The target is the tRNA(fMet)-specific endonuclease VapC from an uncultured archaeon: MYLLDTTAIIELFRGDTSVKAVLERKRNDCAVTSVSYLEIFTRIYHKELKKEKKYFTHFFSSTPTYFFDLKAADESSKLMSSLYKRGTPINQADVMIAGIGIANKAQGIITKDGDFNEVKAVSDIDILLI

The starting design is a 66-residue minibinder: MPNRTPASRATWALLYAFGYELKKSGGPITPEVLERVLERALKEEGLSDDTKAEIREIIRDIASDD

Structure prediction before any mutation:
């Protein structure tokens, strides 16, 4: 199973057809997280994006979605500590997505954010940069 | 419990179509963008009639005023 982070979802929605080629090899093995729901819907509510709200409501109801529960929180805590010890902290939402991935034994994270390479340095999860 | 529903072919076909059309337009989702998104999504290879119907239904919902 591969997790899309928020940047991958937005890149798909607003224009990078090269992401489609990567996903053709993994199509039925992709999932998303409630952290990405938070990030996407924060903008939707803030900007009152009615059409985007309807589309992403369909998207999250019809895509496998993993939640930030206590197991994910514990994995995220361990990951955050390791990144601080290396002097390479990353965005907290990215750590939470990675923690969900580790907790649910994801094979990798599909992302446009190069900061996820720091996660690869301290875990077995693969990072597919797009 | 995590959402275990398999990924919908319809919402993913629409995701790709939105990507193409919104990159091209550079702007908000307009009725014209929705028409082009619908047309592009329906051109994907191997879509069942049920998937095509779902694509049309989702676009109708997005286009509605509530």
């Amino acid at each position: 199973m591969y997790l899309l982070d928020t940047t991958a979802i937005i890149e798909l929605f607003r224009g990078d057809t090269s992401v489609k080629a990567v996903l053709e090899r993994k199509r039925n093995d992709c999932a998303v997280t409630s952290v990405s729901y938070l990030e996407i819907f924060t903008r939707i509510y803030h900007k009152e994006l009615k059409k985007e709200k309807k589309y992403f409501t369909h998207f999250f109801s019809s895509t496998p979605t993993y939640f930030f529960d206590l197991k994910a929180a514990d994995e995220s805590s361990k990951l955050m500590s390791s990144l601080y010890k290396r002097g390479t902290p990353i965005n907290q939402a990215d750590v939470m997505i990675a923690g969900i991935g580790i907790a649910n034994k994801a094979q990798g994270i599909i992302t446009k954010d190069g900061d996820f390479n720091e996660v690869k340095a301290v875990s077995d999860i693969d990072i597919l940069l797009i | 419990m995590p959402n275990r529903t398999p990924a919908s072919r319809a919402t993913w076909a629409l995701l790709y179509a939105f990507g193409y059309e919104l990159k091209k337009s550079g702007g908000p989702i307009t009725p014209e963008v929705l028409e082009r998104v619908l047309e592009r999504a329906l051109k994907e290879e191997g879509l069942s009639d049920d998937t095509k119907a779902e694509i049309r239904e989702i676009i109708r919902d997005i286009a509605s005023d509530d």

The site centres on a hydrophobic patch formed by target L12, F13, Y55 and F59, bordered by charged residues such as target K20, R27, K51 and K54. Binder helix 1 covers the patch with W12, L15, Y16 and F18, while helix 3 and the tail lie against the target helix carrying K54 and H58. Below, residues belong to the binder unless marked as the target's.

All structures and binding outcomes here are computed predictions, not measurements. Each variant is compared with the reference, the best design up to that point.

## Variant 1

What's R9S/Y16R/L22F likely to do to binding? Likely diminish it greatly.

In helix 1, Y16 rests against target L12 and K20. Arginine trades that packing for a salt bridge to target E24, but also brings a positive charge close to target R27. S9 makes no lasting contact, and F22 adds target R14 while nearby G19 loses its backbone hydrogen bond. Losing the ring at 16 is a plausible cost, though the swaps cannot be separated.

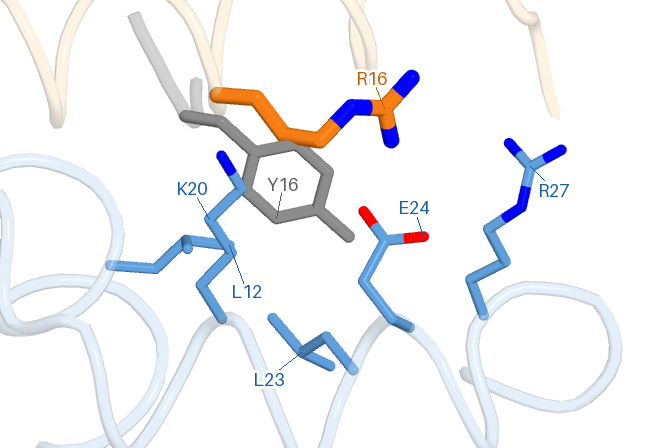
Y16R among target L12, K20, E24 and R27, with the old side chain gray, the new one orange and target residues blue. Only one of the repeated predictions is pictured each time, with dashes for its possible hydrogen bonds; some don't hold up in repeat predictions, and the text doesn't count them.

## Variant 2

Can you help me understand how T5M/G19E/S64E affects recognition of the target? Predicted recognition suffers badly.

This variant cannot be placed reliably, so its contacts are unknown. In the reference, G19 brings helix 1 close enough for a backbone hydrogen bond with target F13. Glutamate may not fit there, although either loop swap could also contribute.

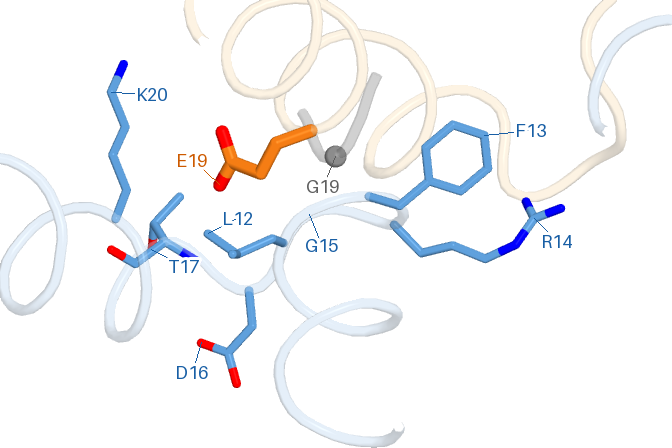
G19E beside target L12, F13, R14 and G15.

## Variant 3

In which direction does L15M push binding? Upward, the prediction says.

L15 sits in the middle of helix 1, against target L12, F13 and Y55. Methionine keeps those partners and also reaches target F59. Its longer, unbranched chain probably follows the hydrophobic surface more closely. W12 also gains contact with target L12, and S8 gains a hydrogen bond to the backbone of target S62. L15M is carried forward in the new reference.

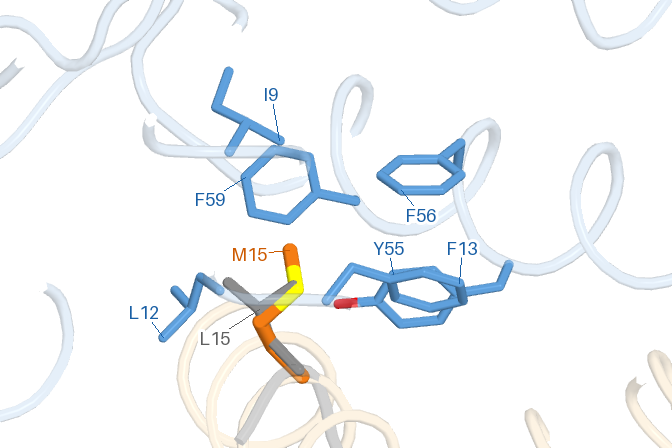
L15M among target L12, F13, Y55 and F59.

## Variant 4

Consider S8F/W12Y/Y16Q. Does it raise, lower or preserve binding? It lowers predicted binding.

W12 spreads over target L4, L12, L23 and F59 and hydrogen-bonds to target T63, whereas tyrosine lies only against target R27. Q16 gives up the old ring's packing, and F8 trades a hydrogen bond for contact with target T63 and P64. Helix 1 seems to lose more at the hydrophobic centre than it gains at the edge.

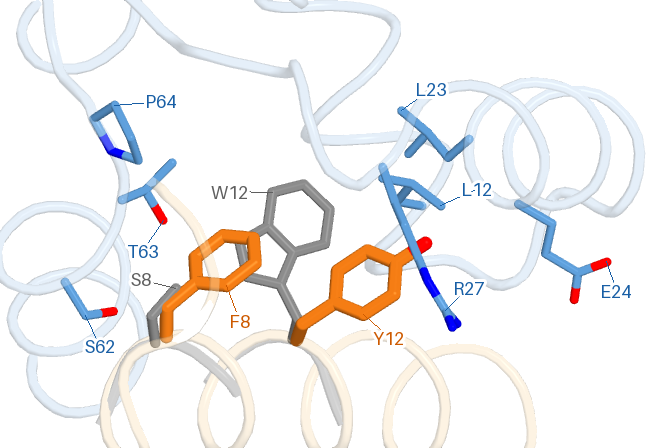
W12Y and S8F with target L12, L23, R27, S62, T63 and P64.

## Variant 5

What's P2L likely to do to binding? Likely nothing much.

P2, in the N-terminal loop, has no lasting partner. Leucine nestles against target M1, D29 and P64 and forms a backbone hydrogen bond with target N28, while N3 bonds to the backbones of target R27 and C30. Ordering a flexible end may cost about as much as these contacts return. The reference is unchanged.

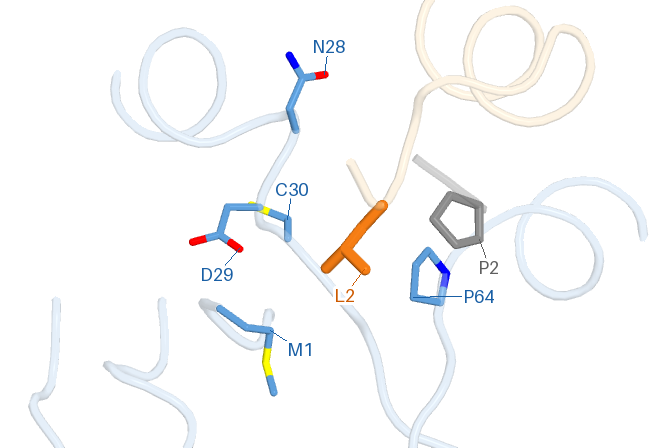
P2L near target M1, N28, D29 and P64, with the old binder laid onto the new pose.

## Variant 6

I wonder what A7T does to recognition of the target. In the prediction, recognition suffers severely.

A7, early in helix 1, only grazes target S62, and threonine adds little more. Meanwhile S8 loses its hold on target S62, and T11 its backbone hydrogen bond to target Y55. Threonine's beta-branched side chain suits helices less well than alanine's, so it may unsettle this turn.

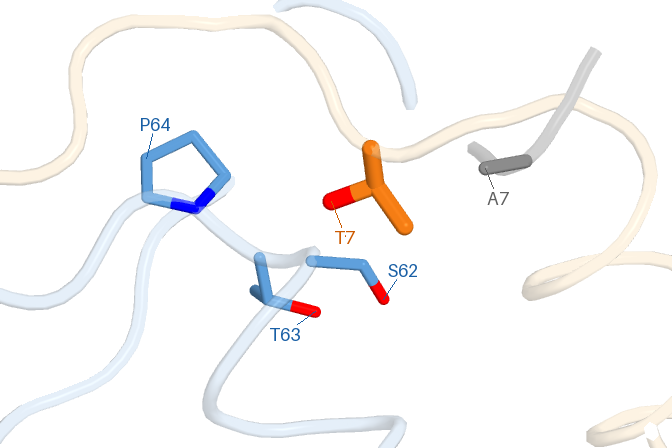
A7T near target S62, T63 and P64, with the old binder laid onto the new pose.

## Variant 7

In which direction does G27W push binding? Steeply downward, as modelled.

G27 lies in the loop after helix 1 and just brushes target R14. With tryptophan there, no dependable bound arrangement emerges, so contacts cannot explain the result. Glycine allows backbone angles that other residues resist, and the turn may need them.

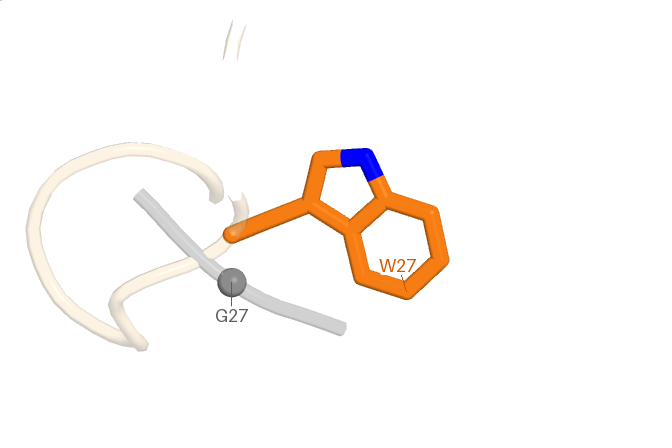
G27W laid onto the earlier design's pose, with no target residue close enough to draw.

## Variant 8

Consider A7T/G19S/S64Q. Does it raise, lower or preserve binding? It is predicted to lower it sharply.

S19 hydrogen-bonds to the backbone at target L12, F13 and G15, while Q64 in the tail keeps only its backbone bond to target K54. The S8 and T11 contacts vanish just as they do with A7T alone. That swap could account for the drop, leaving the worth of serine at 19 unsettled.

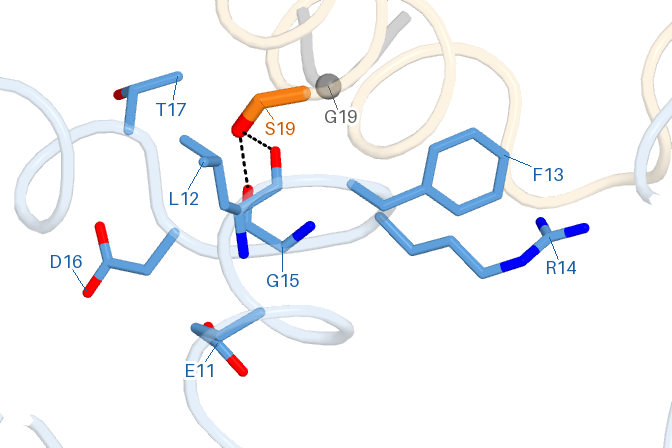
G19S beside target L12, F13, R14 and G15.

## Variant 9

What's I58V likely to do to binding? Likely diminish it a great deal.

Valine is just a carbon smaller and still meets target H58 from helix 3, so the local contact explains little. Further off, S8 leaves target S62 and T11 loses its bond to target Y55. Isoleucine may help hold the binder's helices in register.

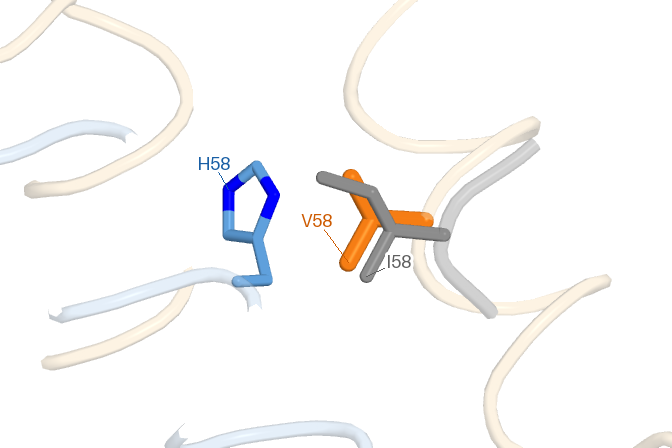
I58V beside target H58.

## Variant 10

Could you explain the effect of S8H/W12L/K23V on recognition? Recognition is expected to suffer.

Leucine at 12 touches only target N28, abandoning the tryptophan's hydrophobic partners, and its side chain cannot hydrogen-bond to target T63. H8 covers more surface but loses the serine's hydrogen bond, while V23 still meets target G15. The vacated tryptophan site is the likeliest cause, though it is not tested alone.

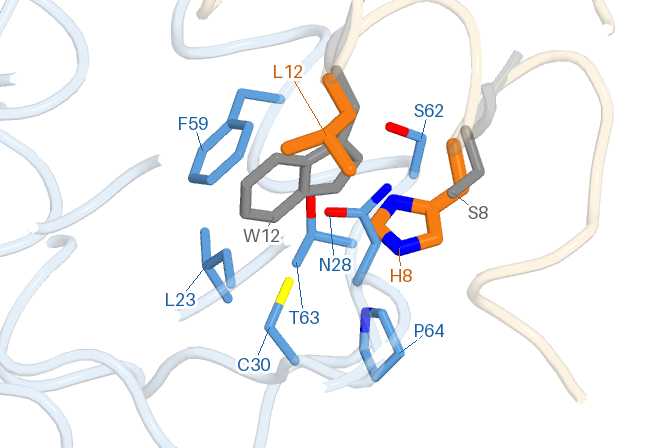
W12L and S8H with target L23, N28, F59, S62 and T63.

## Variant 11

In which direction does M15F/Y16V/L22Y push binding? Far downward, by prediction.

F15 reaches target I9 but lets go of target Y55. V16 scarcely reaches target K20, and Y22 leaves target F13. The whole binder shifts, breaking contacts at S8 and T11. A rigid ring at 15 and a short side chain at 16 may together seat helix 1 poorly.

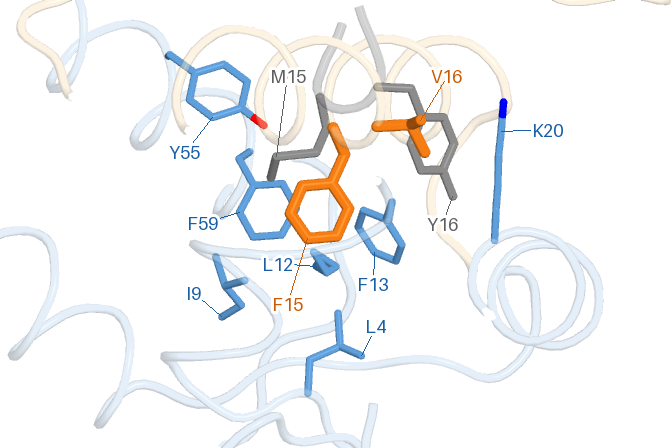
M15F and Y16V among target I9, L12, F13, K20, Y55 and F59.

## Variant 12

Consider W12M/F18I/D61M. Does it raise, lower or preserve binding? It lowers modelled binding substantially.

M12 only skims the surface that tryptophan covers and loses the bond to target T63. I18 retains target F13 and Y55, while M61 in helix 3 drops the hydrogen bond to target H58. These losses suggest that hydrophobicity alone cannot replace a broad ring or a well-placed polar group.

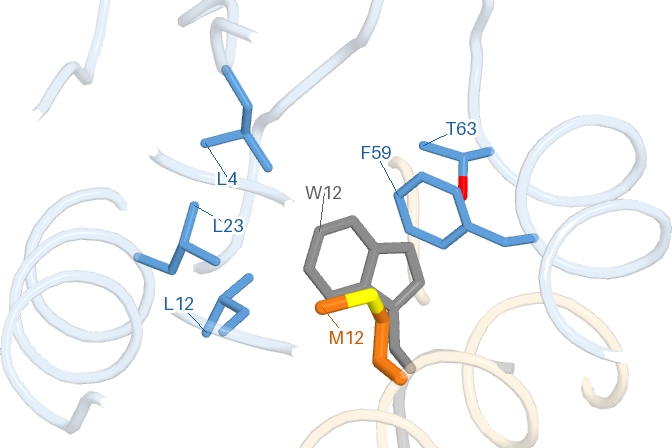
W12M among target L4, L12, L23, F59 and T63.

## Variant 13

What's S8Y/M15Y/D61W likely to do to binding? Likely diminish it severely.

Y15 keeps the methionine's partners but brings a hydroxyl into largely nonpolar surroundings. Y8 moves from target S62 to target P64, and T11 also loses its bond to target S62. W61 exchanges the bond to target H58 for packing against target K54 and T57. Crowding and lost polar contacts may share the blame.

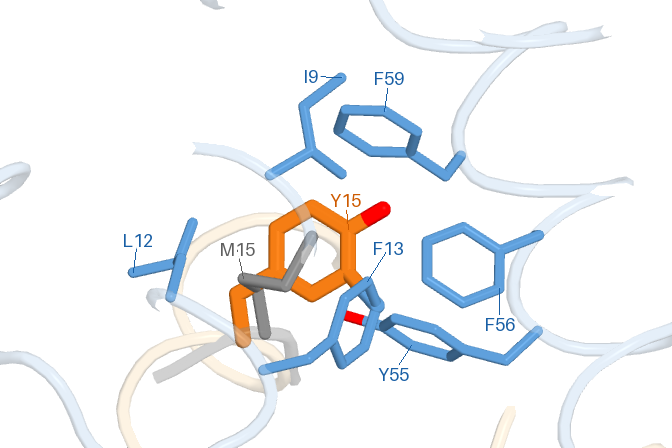
M15Y among target L12, F13, Y55 and F59.

## Variant 14

I wonder how S8A/Y20D/E45P affects recognition of the target. Predicted recognition looks essentially the same.

A8 stays against target S62 without the hydrogen bond. Further along helix 1, D20 replaces a scarcely engaged tyrosine and forms a salt bridge with target K20. Loop position 45 has no lasting partner either way. A gain and a loss may cancel, or each may be small. The reference still carries only L15M.

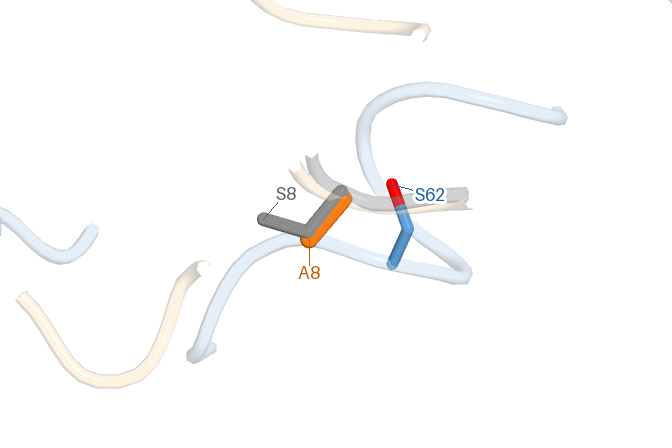
S8A beside target S62.

## Variant 15

In which direction does A7Y/Y16Q/K23Y push binding? Downward, as computed.

Y7 gains packing and a hydrogen bond with target R27, and Y23 stays on target G15. Q16 bonds to target E24 but surrenders contact with target L12 and K20, and S8 loses its hydrogen bond. As with arginine, a polar link from 16 may be a poor trade for ring packing.

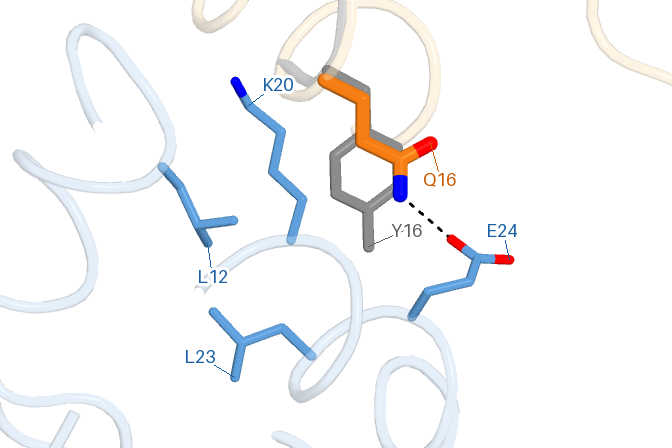
Y16Q among target L12, K20, L23 and E24.

## Variant 16

Consider P2L/Y16F/Y20D. Does it raise, lower or preserve binding? It raises predicted binding.

F16 keeps target L12 and K20 and extends to target L23, E24 and R27. Without the hydroxyl, the ring may settle more snugly along their carbon chains. D20 pairs with target K20, while L2 and N3 fasten to the target loop around N28.

P2L alone, and Y20D alongside other swaps, each leave the prediction level. That points to Y16F or to the combination, without isolating either. All three swaps join L15M in the new reference.

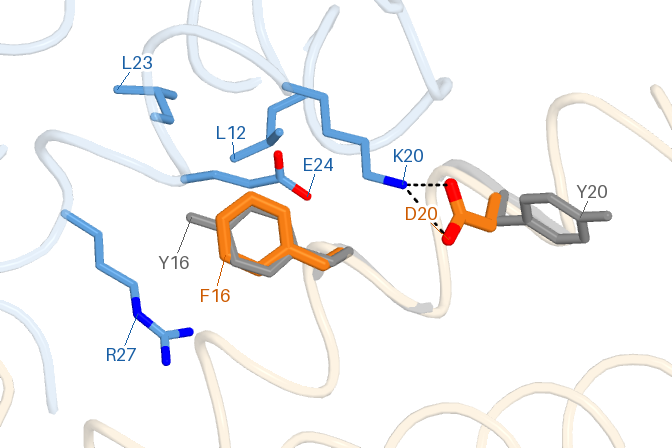
Y16F and Y20D among target L12, K20, L23, E24 and R27.

## Variant 17

What's R9H likely to do to binding? Likely nothing.

R9 in helix 1 sits near the similarly charged target R27. Histidine should ease that repulsion but makes only glancing contact, and D66 loses its salt bridge to target K54. Either the repulsion matters little or the changes offset each other. The reference keeps R9.

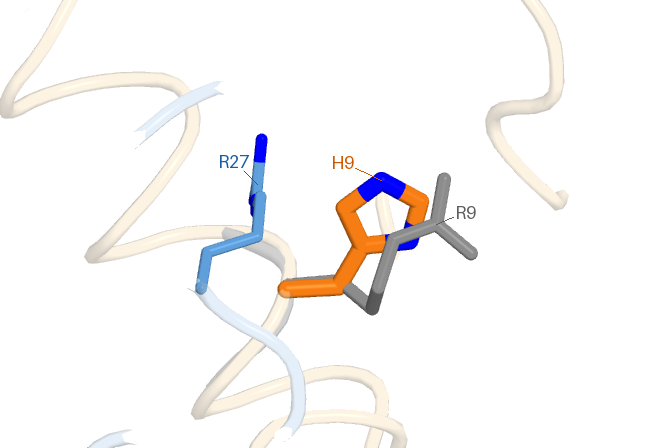
R9H beside target R27.

## Variant 18

Can you help me understand the effect of S8N on recognition? Modelled recognition suffers.

N8 still touches target S62, but the hydrogen bond now runs backbone to backbone. L2 loses target N28 and P64, and N3 loses target R27. The larger side chain may nudge the N-terminal loop away from its seat, and the reference keeps serine.

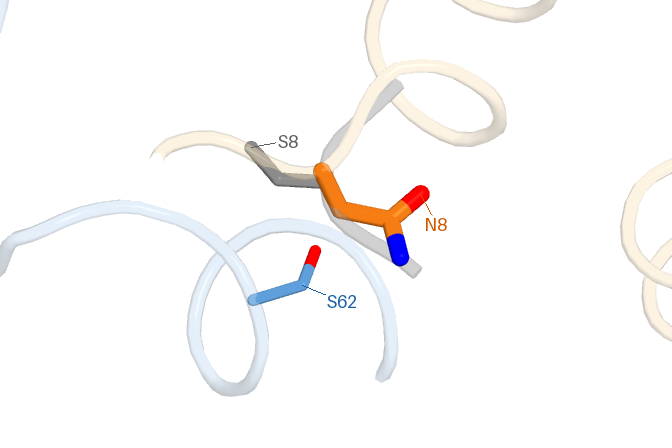
S8N beside target S62.

## Variant 19

In which direction does L2V/F18G/D65W push binding? Strongly downward, in the prediction.

V2 loses the leucine's grip on the target loops, and W65 in the tail finds no lasting partner. G18 removes a ring that covers target F13 and Y55, and T11 and L34 lose contacts too. Glycine probably leaves a gap and loosens helix 1, though its share of the drop is unknown.

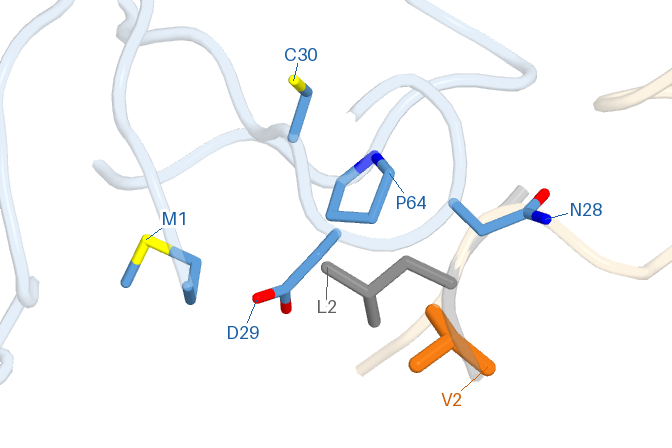
L2V near target M1, N28, D29 and P64.

## What this target wants

The best design is variant 16, which carries P2L/L15M/Y16F/Y20D and is predicted to bind far better than the start: MLNRTPASRATWALMFAFGDELKKSGGPITPEVLERVLERALKEEGLSDDTKAEIREIIRDIASDD

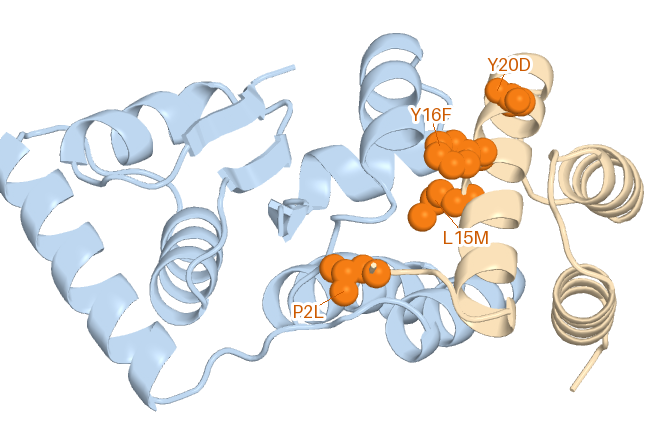
The whole final complex, with the target pale blue, the binder pale orange and the side chains changed from the start as orange spheres.

The predictions favor a closely fitted hydrophobic face on helix 1. Flexible methionine at 15, spanning target L12, F13, Y55 and F59, is the only swap that helps when tested alone. Around it, they favor tryptophan at 12 for its breadth and its bond to target T63, and phenylalanine at 16 and 18, although that evidence comes from combined swaps.

At the rim, the favored design keeps a small residue at 8 and threonine at 11 by target S62, aspartate at 20 opposite target K20, and L2 and N3 along the target loop around N28. On the other side, isoleucine at 58 meets target H58, while D61, S64 and D66 offer polar partners to target H58 and K54.

The predictions argue against threonine at 7, asparagine at 8, tryptophan at 27 and valine at 58. Less directly, they disfavor rings at 8 or 15, smaller residues at 12 or 18, non-aromatic residues at 16 and glutamate at 19. New contacts at the edge seldom appear to pay when helix 1 loses its fit.